# Shaping a minibinder against a DUF2383 domain

A tyrosine, flanked by leucines and isoleucines along one helix, is the landmark of our site. Charged and polar residues lie beside this oily strip. The target is a DUF2383 domain-containing protein from Hahella, and our binder is a helical miniprotein of 77 residues.

Here is the target: MMTKSETNSLRDLVKVLNDGIDFYTEAKDKVKSNAVRLVFERMSAIREGAVGRLQPYIVFEKGEKETGHTLGGILREQYAKILASIKDNSEHVYIEQLEEVEDKTLEKIRDAIEEVKAPGVQATLQDIYPTLKRCHDEMSRLQRTTA

And the starting binder: MSEAEIRRRIEATFRRIMYLFRRVQRYDDKLDAAQNAADPDQGVIGRYKAIIAALGRETTHLIRILQSLADQLKAVQ

In silico complex, binder last:
């Protein structure tokens, strides 16, 4: 059983994961490189998997899934689409903005790992953390190499 | 309006949006900390929520302006 604070930390993480799912899914259809499209597709799928592992804990505590997003994530996606329509290297714009979402994701999973004491939930967070860390590092590399 | 002027306005709008993103991020972190405090202060939480909402409205407004400028730029190219 999680406290209200622990549950909120998990919900915050899921909201940022949802931001990325939506953003990667939209962005994959806007980039020209097939290789980048496949990366975005994989990143979205990984996030969907992580959400799927976390939602049962939220449903147990709250009676419903967390389907929300963050205000920052919503605005960033809208901004990225406009910026990509202006800039010569629109693919890099999407990569850059998604790397920012990856930064926020690491912040939120680290926060959740720190906050959540429930052993089953903690173990789940520890299990998915390395995968999310690799996603972040891959996007950081992609940002550097497509600049 | 000339292409050069449109581009200058795009750059200014871009800088202001980036400033607002940083502020939204800062207050989102403050809100998280306030909500997770040992003795949460509902007045502080309410104020941070209001600030975030106001920043969101301003950012949304600027994003709309940026879209209009992007459309104008395409029309003169």
């Amino acid at each position: 059983m999680m406290t209200k604070s622990e549950t909120n930390s998990l919900r915050d993480l899921v909201k940022v994961l949802n931001d990325g799912i939506d953003f990667y899914t939209e962005a994959k259809d806007k980039v020209k490189s097939n290789a980048v499209r496949l990366v975005f597709e994989r990143m979205s799928a990984i996030r969907e998997g992580a959400v799927g592992r976390l939602q049962p804990y939220i449903v147990f505590e709250k009676g419903e899934k967390e389907t929300g997003h963050t205000l920052g994530g919503i605005l960033r996606e809208q901004y990225a689409k406009i910026l990509a329509s202006i800039k010569d290297n629109s693919e890099h714009v999407y990569i850059e903005q998604l790397e920012e979402v990856e930064d926020k994701t690491l912040e939120k999973i680290r926060d959740a790992i720190e906050e959540v004491k429930a052993p089953g939930v903690q173990a789940t967070l520890q299990d998915i953390y390395p995968t999310l860390k690799r996603c972040h590092d891959e996007m950081s590399r992609l940002q550097r190499t497509t600049a | 309006m000339s292409e050069a002027e449109i581009r200058r306005r795009i750059e200014a709008t871009f800088r202001r949006i980036m400033y607002l993103f940083r502020r939204v991020q800062r207050y989102d972190d403050k809100l998280d900390a306030a909500q997770n405090a040992a003795d949460p202060d509902q007045g502080v939480i309410g104020r941070y929520k209001a600030i975030i909402a106001a920043l969101g409205r301003e950012t949304t407004h600027l994003i709309r302006i940026l879209q209009s400028l992007a459309d104008q730029l395409k029309a003169v190219q």

Every structure and binding effect you will meet is computed rather than measured.

That tyrosine is target Y79. At the start, F14, I17, M18 and F21 from the binder's first helix surround it, with L66 from the second. The second helix also covers target L75, I82 and I86, while binder aspartates pair with target K104 and K108. We compare each mutant with the working design, meaning the best so far, and keep replacements only when they improve it.

## F14W/K74E

Per the model, binding after F14W/K74E moves sharply downward from the start. Binder F14 had rested against target Y79 and L83, and K74 had grazed target S85. The mutant cannot be placed reliably on the target, so we have no new contacts to read and cannot blame either replacement alone.

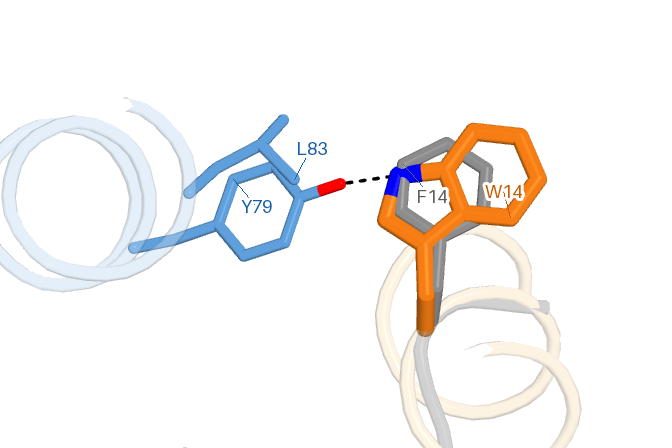
F14W beside target Y79 and L83, with the old side chain gray, the new one orange and target residues blue. Each close-up shows one of several predicted models, with close polar atoms joined by dashes; a bond that most other predictions lack is treated as absent in the text.

## G56V

The short version of the prediction for G56V: likely worse binding. On the second helix, glycine only skims target L71 and L75, whereas valine presses against both. Elsewhere, binder Q25 loses its hydrogen bond to target K104. Perhaps a side chain branching so near the backbone nudges the binder out of position.

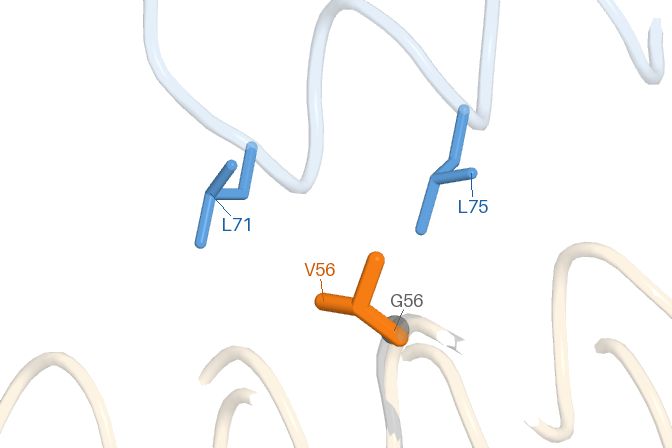
G56V with target L71 and L75.

## I63L

With I63L, predicted binding comes out stronger than for the working design. Isoleucine at this second-helix position meets target L75; leucine also reaches Y79 and I82, although binder F14 lets go of target L83. The atoms are the same, but moving the branch outward probably suits the oily strip better. We keep I63L.

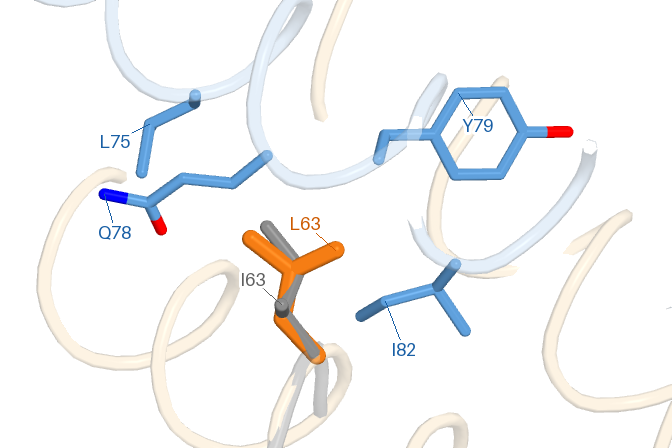
I63L among target L75, Q78, Y79 and I82.

## A70I

After A70I, modelled binding falls far below the working design. Alanine, late in the second helix, sits against target I86. Isoleucine adds target I82, but binder I10 loses its own hold on I86. The extra bulk may prop apart surfaces that were already snug.

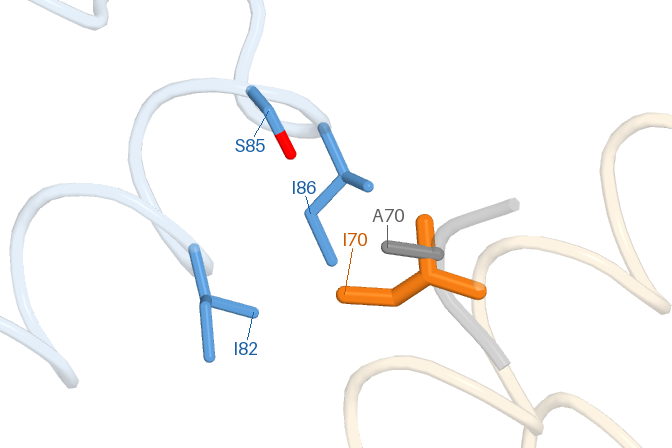
A70I facing target I82, S85 and I86.

## Q25E

In brief, Q25E is expected to leave binding unchanged. This first-helix glutamine now only brushes target K104 and E107. Glutamate brings a negative charge near the like charge of E107, while binder F14 regains target L83. These effects may be small, or may cancel.

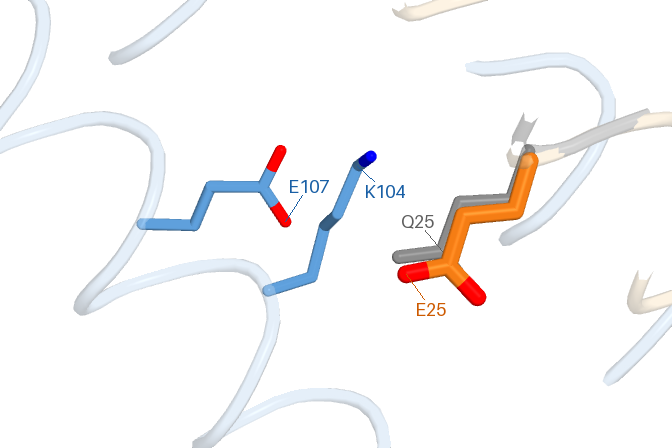
Q25E near target K104 and E107.

## A50G

With A50G, computed binding comes out about equal to the working design. Neither residue makes lasting contact with the target from this second-helix position. Glycine generally makes helices less stable, but no cost shows here.

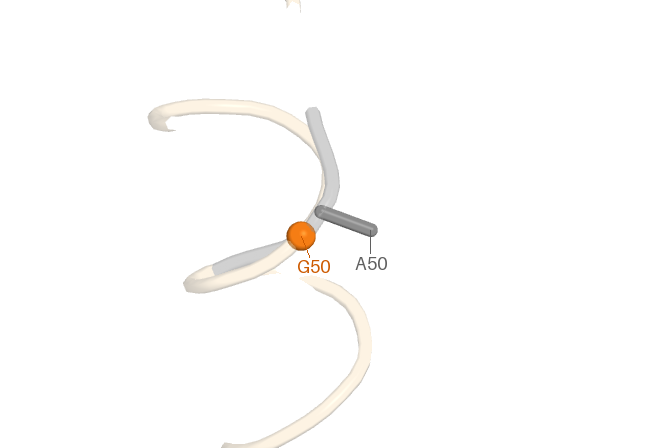
A50G, with no target residue close enough to draw.

## A70T/L73I

The model sends binding steeply down after A70T/L73I. Threonine adds target I82 to alanine's contact with I86, while position 73 only grazes I86 before and after. Binder K74 gains a hydrogen bond to target S85, and binder D28 loses a salt bridge to target K108. We cannot separate the replacements, though crowding at 70 would fit A70I too.

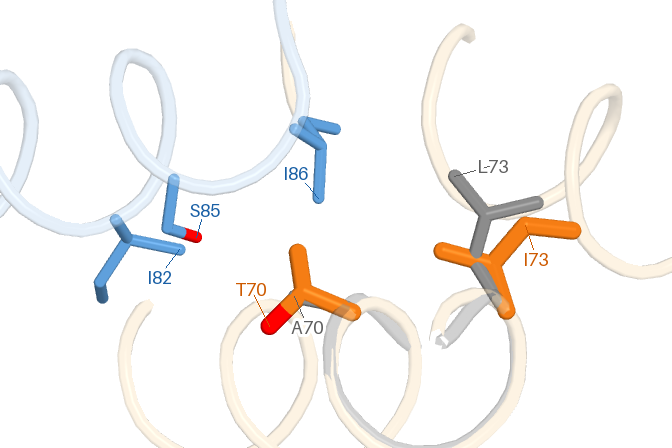
A70T/L73I alongside target I82, S85 and I86.

## F21I

The short version for F21I: much better predicted binding. Both side chains reach from the first helix to target L75, R76 and Y79, so look at the neighbors. Binder V24 now meets target L71, F14 recovers target L83, and Q25 hydrogen-bonds to target R76. Binder D32 also escapes the like charge of target D111, though polar links to target K108 and S5 are lost. Removing the ring plausibly lets the helix settle more comfortably. F21I joins I63L.

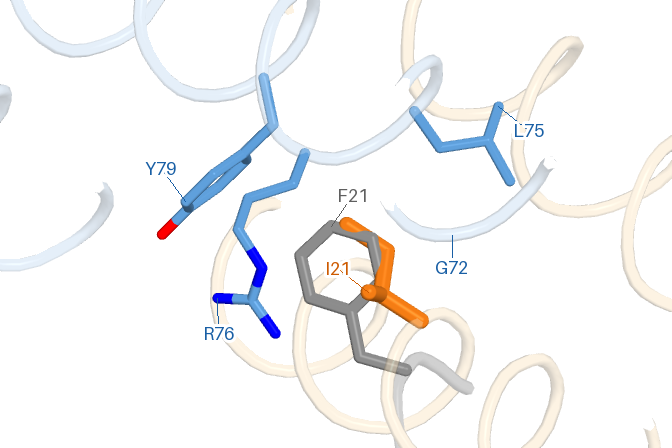
F21I among target G72, L75, R76 and Y79.

## G56N

With G56N, expected binding comes out level with the working design. Asparagine leans on target L71, which glycine only skimmed. So position 56 can accept a side chain, and valine's difficulty may have been its shape or its added pressure on target L75.

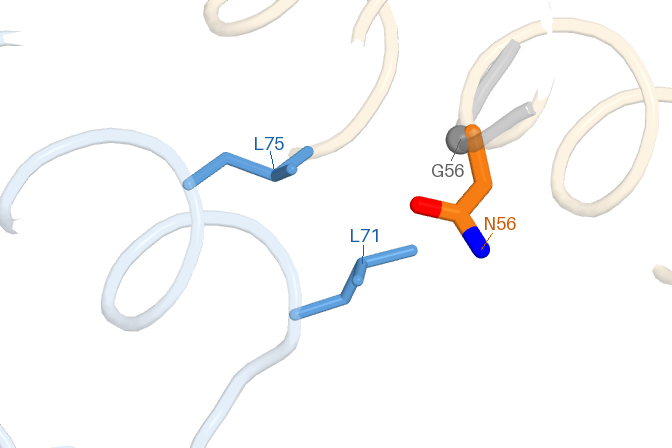
G56N beside target L71 and L75.

## L66W

Per the model, L66W moves binding downward. Leucine on the second helix touches target Y79 and I82, and tryptophan spreads further, onto L83 and I86. Meanwhile, binder I10 and L73 lose target I86, and binder F14 loses target L83. The large ring appears to win its contacts by displacing its neighbors.

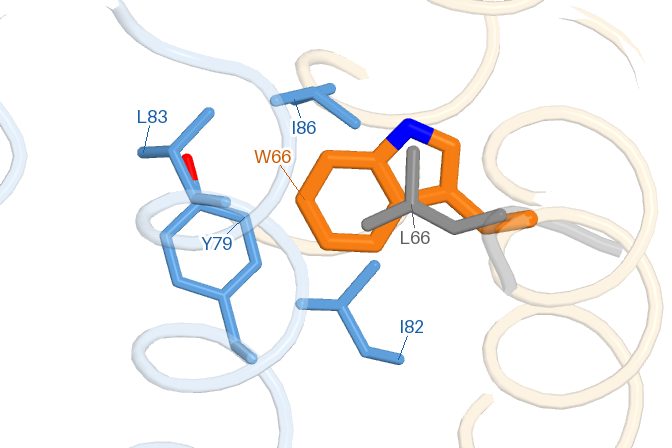
L66W with target Y79, I82, L83 and I86.

## M18Y/T59Y

For M18Y/T59Y, the verdict is far worse predicted binding. At 18, methionine's packing against target Y79 dwindles to a glancing touch. At 59, where threonine met target L75, tyrosine keeps that contact and hydrogen-bonds to the L75 backbone and target Q78. Yet binder L63, Q67 and L73 lose target Y79, I82 and I86, respectively. The new bonds apparently cannot repay that disrupted packing.

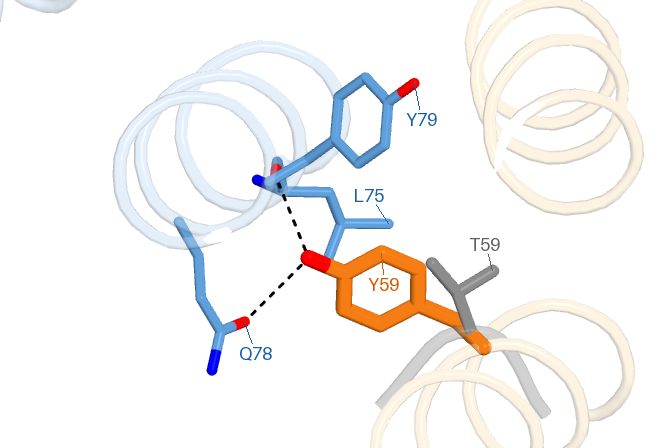
T59Y beside target L75, Q78 and Y79.

## F14G/D28E

With F14G/D28E, predicted binding comes out stronger than for the working design. Glycine gives up phenylalanine's packing on target Y79 and L83. Further along the first helix, D28 had no lasting partner by this stage; glutamate, one carbon longer, lies against target T70 and L71 and hydrogen-bonds to the backbone of L71 and G72. That anchor may help, as may the room freed at 14, but neither replacement is tested alone. We keep both.

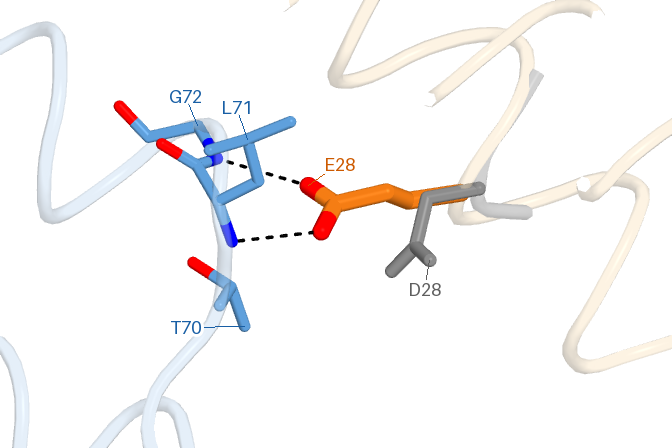
D28E beside target T70, L71 and G72.

## K74Q

Modelled binding moves neither up nor down after K74Q. Lysine, near the second helix's end, now hydrogen-bonds to target S85 and rests on S85 and I86. Glutamine bonds to the S85 backbone and still covers I86, suggesting that the positive charge is dispensable.

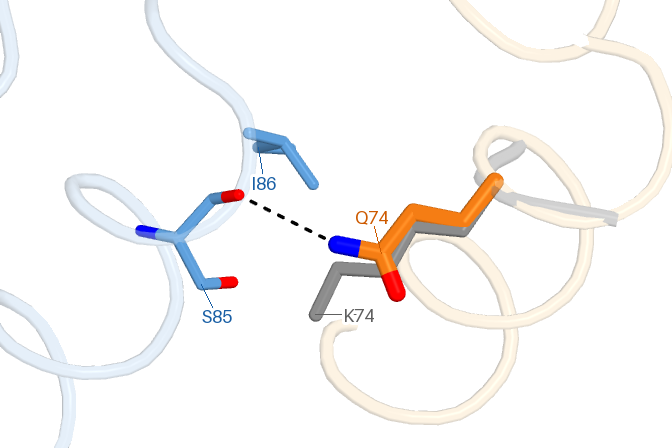
K74Q with target S85 and I86.

## M18R/V24P

In short, M18R/V24P is predicted to weaken binding. Arginine keeps methionine's contact with target Y79 and adds a hydrogen bond, and proline touches target L71 as valine did. However, binder Q25 loses its bond to target R76, and E28 loses part of its grip on target L71 and G72. Proline may distort the first helix, though we cannot clear arginine.

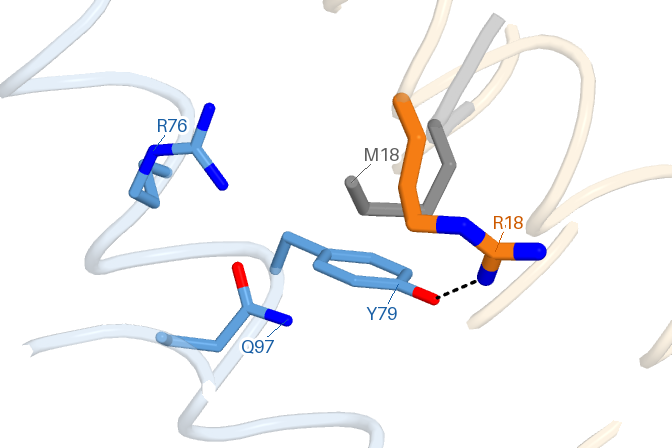
M18R near target R76, Y79 and Q97.

## M18Y

With M18Y alone, computed binding roughly matches the working design. Tyrosine only brushes target Y79, where methionine packed, but Y79 gains contact with binder I21 and a hydrogen bond to the binder's G14 backbone. This casts suspicion on T59Y in the earlier pair, although the surrounding design has since changed.

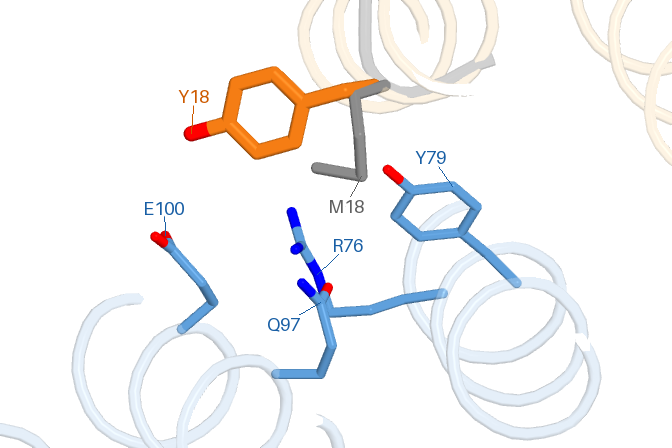
M18Y among target R76, Y79, Q97 and E100.

## E11Y/Q35T

According to the model, binding holds steady after E11Y/Q35T. Tyrosine forfeits glutamate's salt bridge to target K87 and finds no stable partner. At the first helix's other end, threonine skims target N8 as glutamine did. The bridge seems expendable, unless binder Q25's new contact with target K104 compensates.

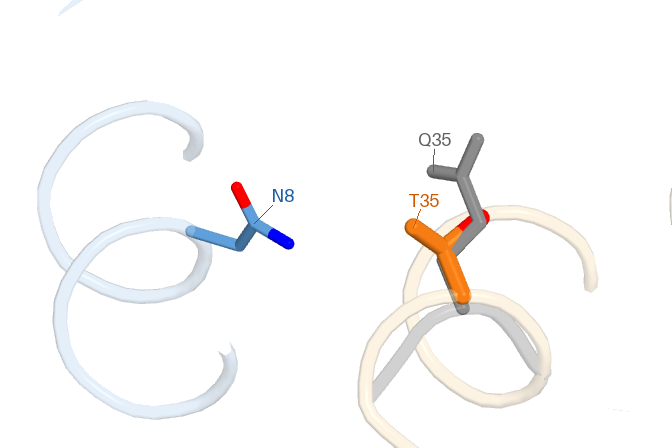
Q35T near target N8.

## Q35E

The short version of the prediction for Q35E: likely no change. Either side chain scarcely reaches target N8, although neighboring binder N36 gains a hydrogen bond to it. Position 35 probably lies too far toward the rim for its charge to matter.

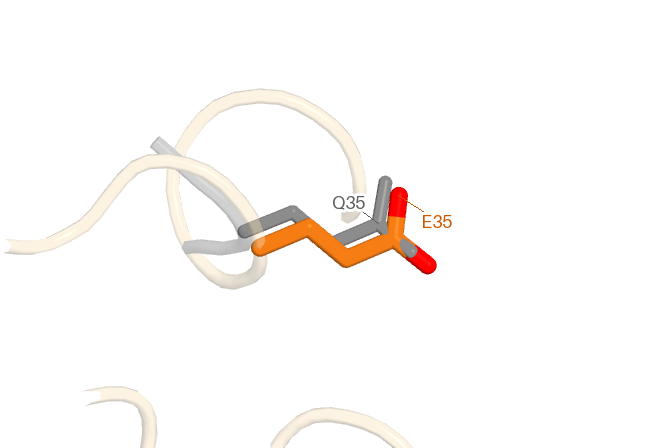
Q35E, with no target residue close enough to draw.

## Q25N/D29E

With Q25N/D29E, predicted binding comes out about the same as for the working design. Binder position 25 switches its hydrogen bond from target R76 to K104. Position 29 loses salt bridges to target K104 and K108 and stays near target E107, while binder E28 picks up K104. This polar patch seems able to trade partners.

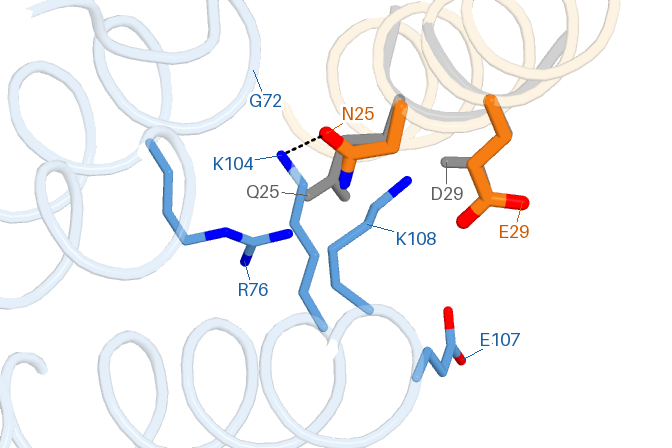
Q25N/D29E with target G72, R76, K104, E107 and K108.

## Q67F

Per the model, Q67F leaves binding where it was. Glutamine and phenylalanine both lean from the second helix onto target I82. The ring finds no additional partner, which may be why its greater hydrophobicity buys nothing.

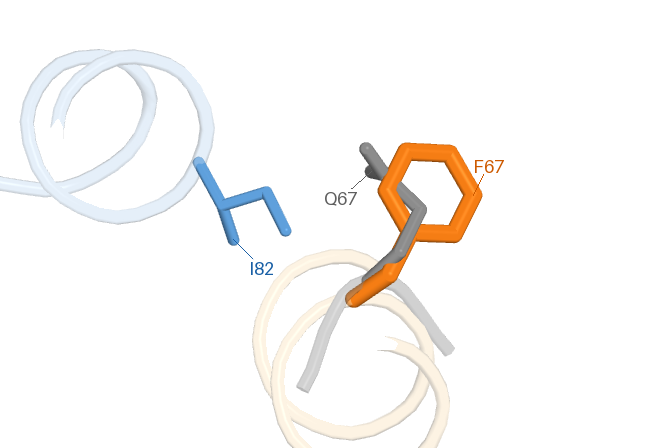
Q67F against target I82.

## F14G/F21I/D28E/I63L

Our best design overall carries F14G/F21I/D28E/I63L and is predicted to bind far better than the start, with a confidently modelled interface.

Its sequence is: MSEAEIRRRIEATGRRIMYLIRRVQRYEDKLDAAQNAADPDQGVIGRYKAIIAALGRETTHLLRILQSLADQLKAVQ

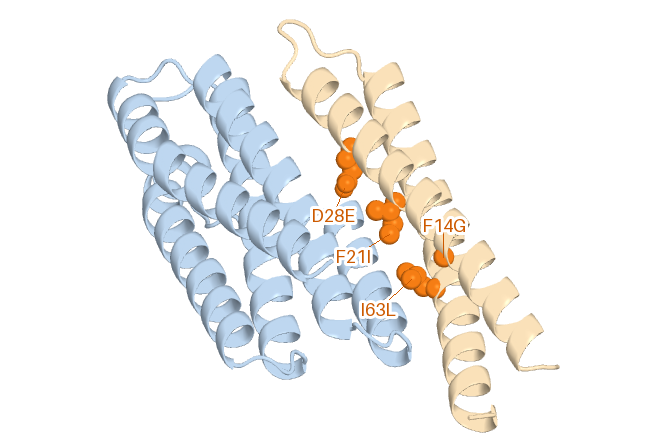
The final complex, with the target pale blue, the binder pale orange and side chains that differ from the start as orange spheres.

So what does this target want? The predictions favor medium-sized aliphatic side chains along the strip from target L71 to I86. Isoleucine at binder position 21 and leucine at 63 have the clearest support. Around them, binder I17, M18 and L66 enclose target Y79, while I10, L73 and a small alanine at 70 cover target I86.

They also favor glutamate at binder position 28, reaching the target backbone at L71 and G72, in combination with glycine at 14. The polar residues at binder positions 11, 25, 29, 35 and 67 look more negotiable, and 74 accepts glutamine.

The predictions argue against valine at 56, tryptophan at 66 and larger branched residues at 70, and against the pairs F14W/K74E, M18Y/T59Y and M18R/V24P. Above all, they favor side chains that leave room for their neighbors, since several mutants gain contacts locally while losing them elsewhere.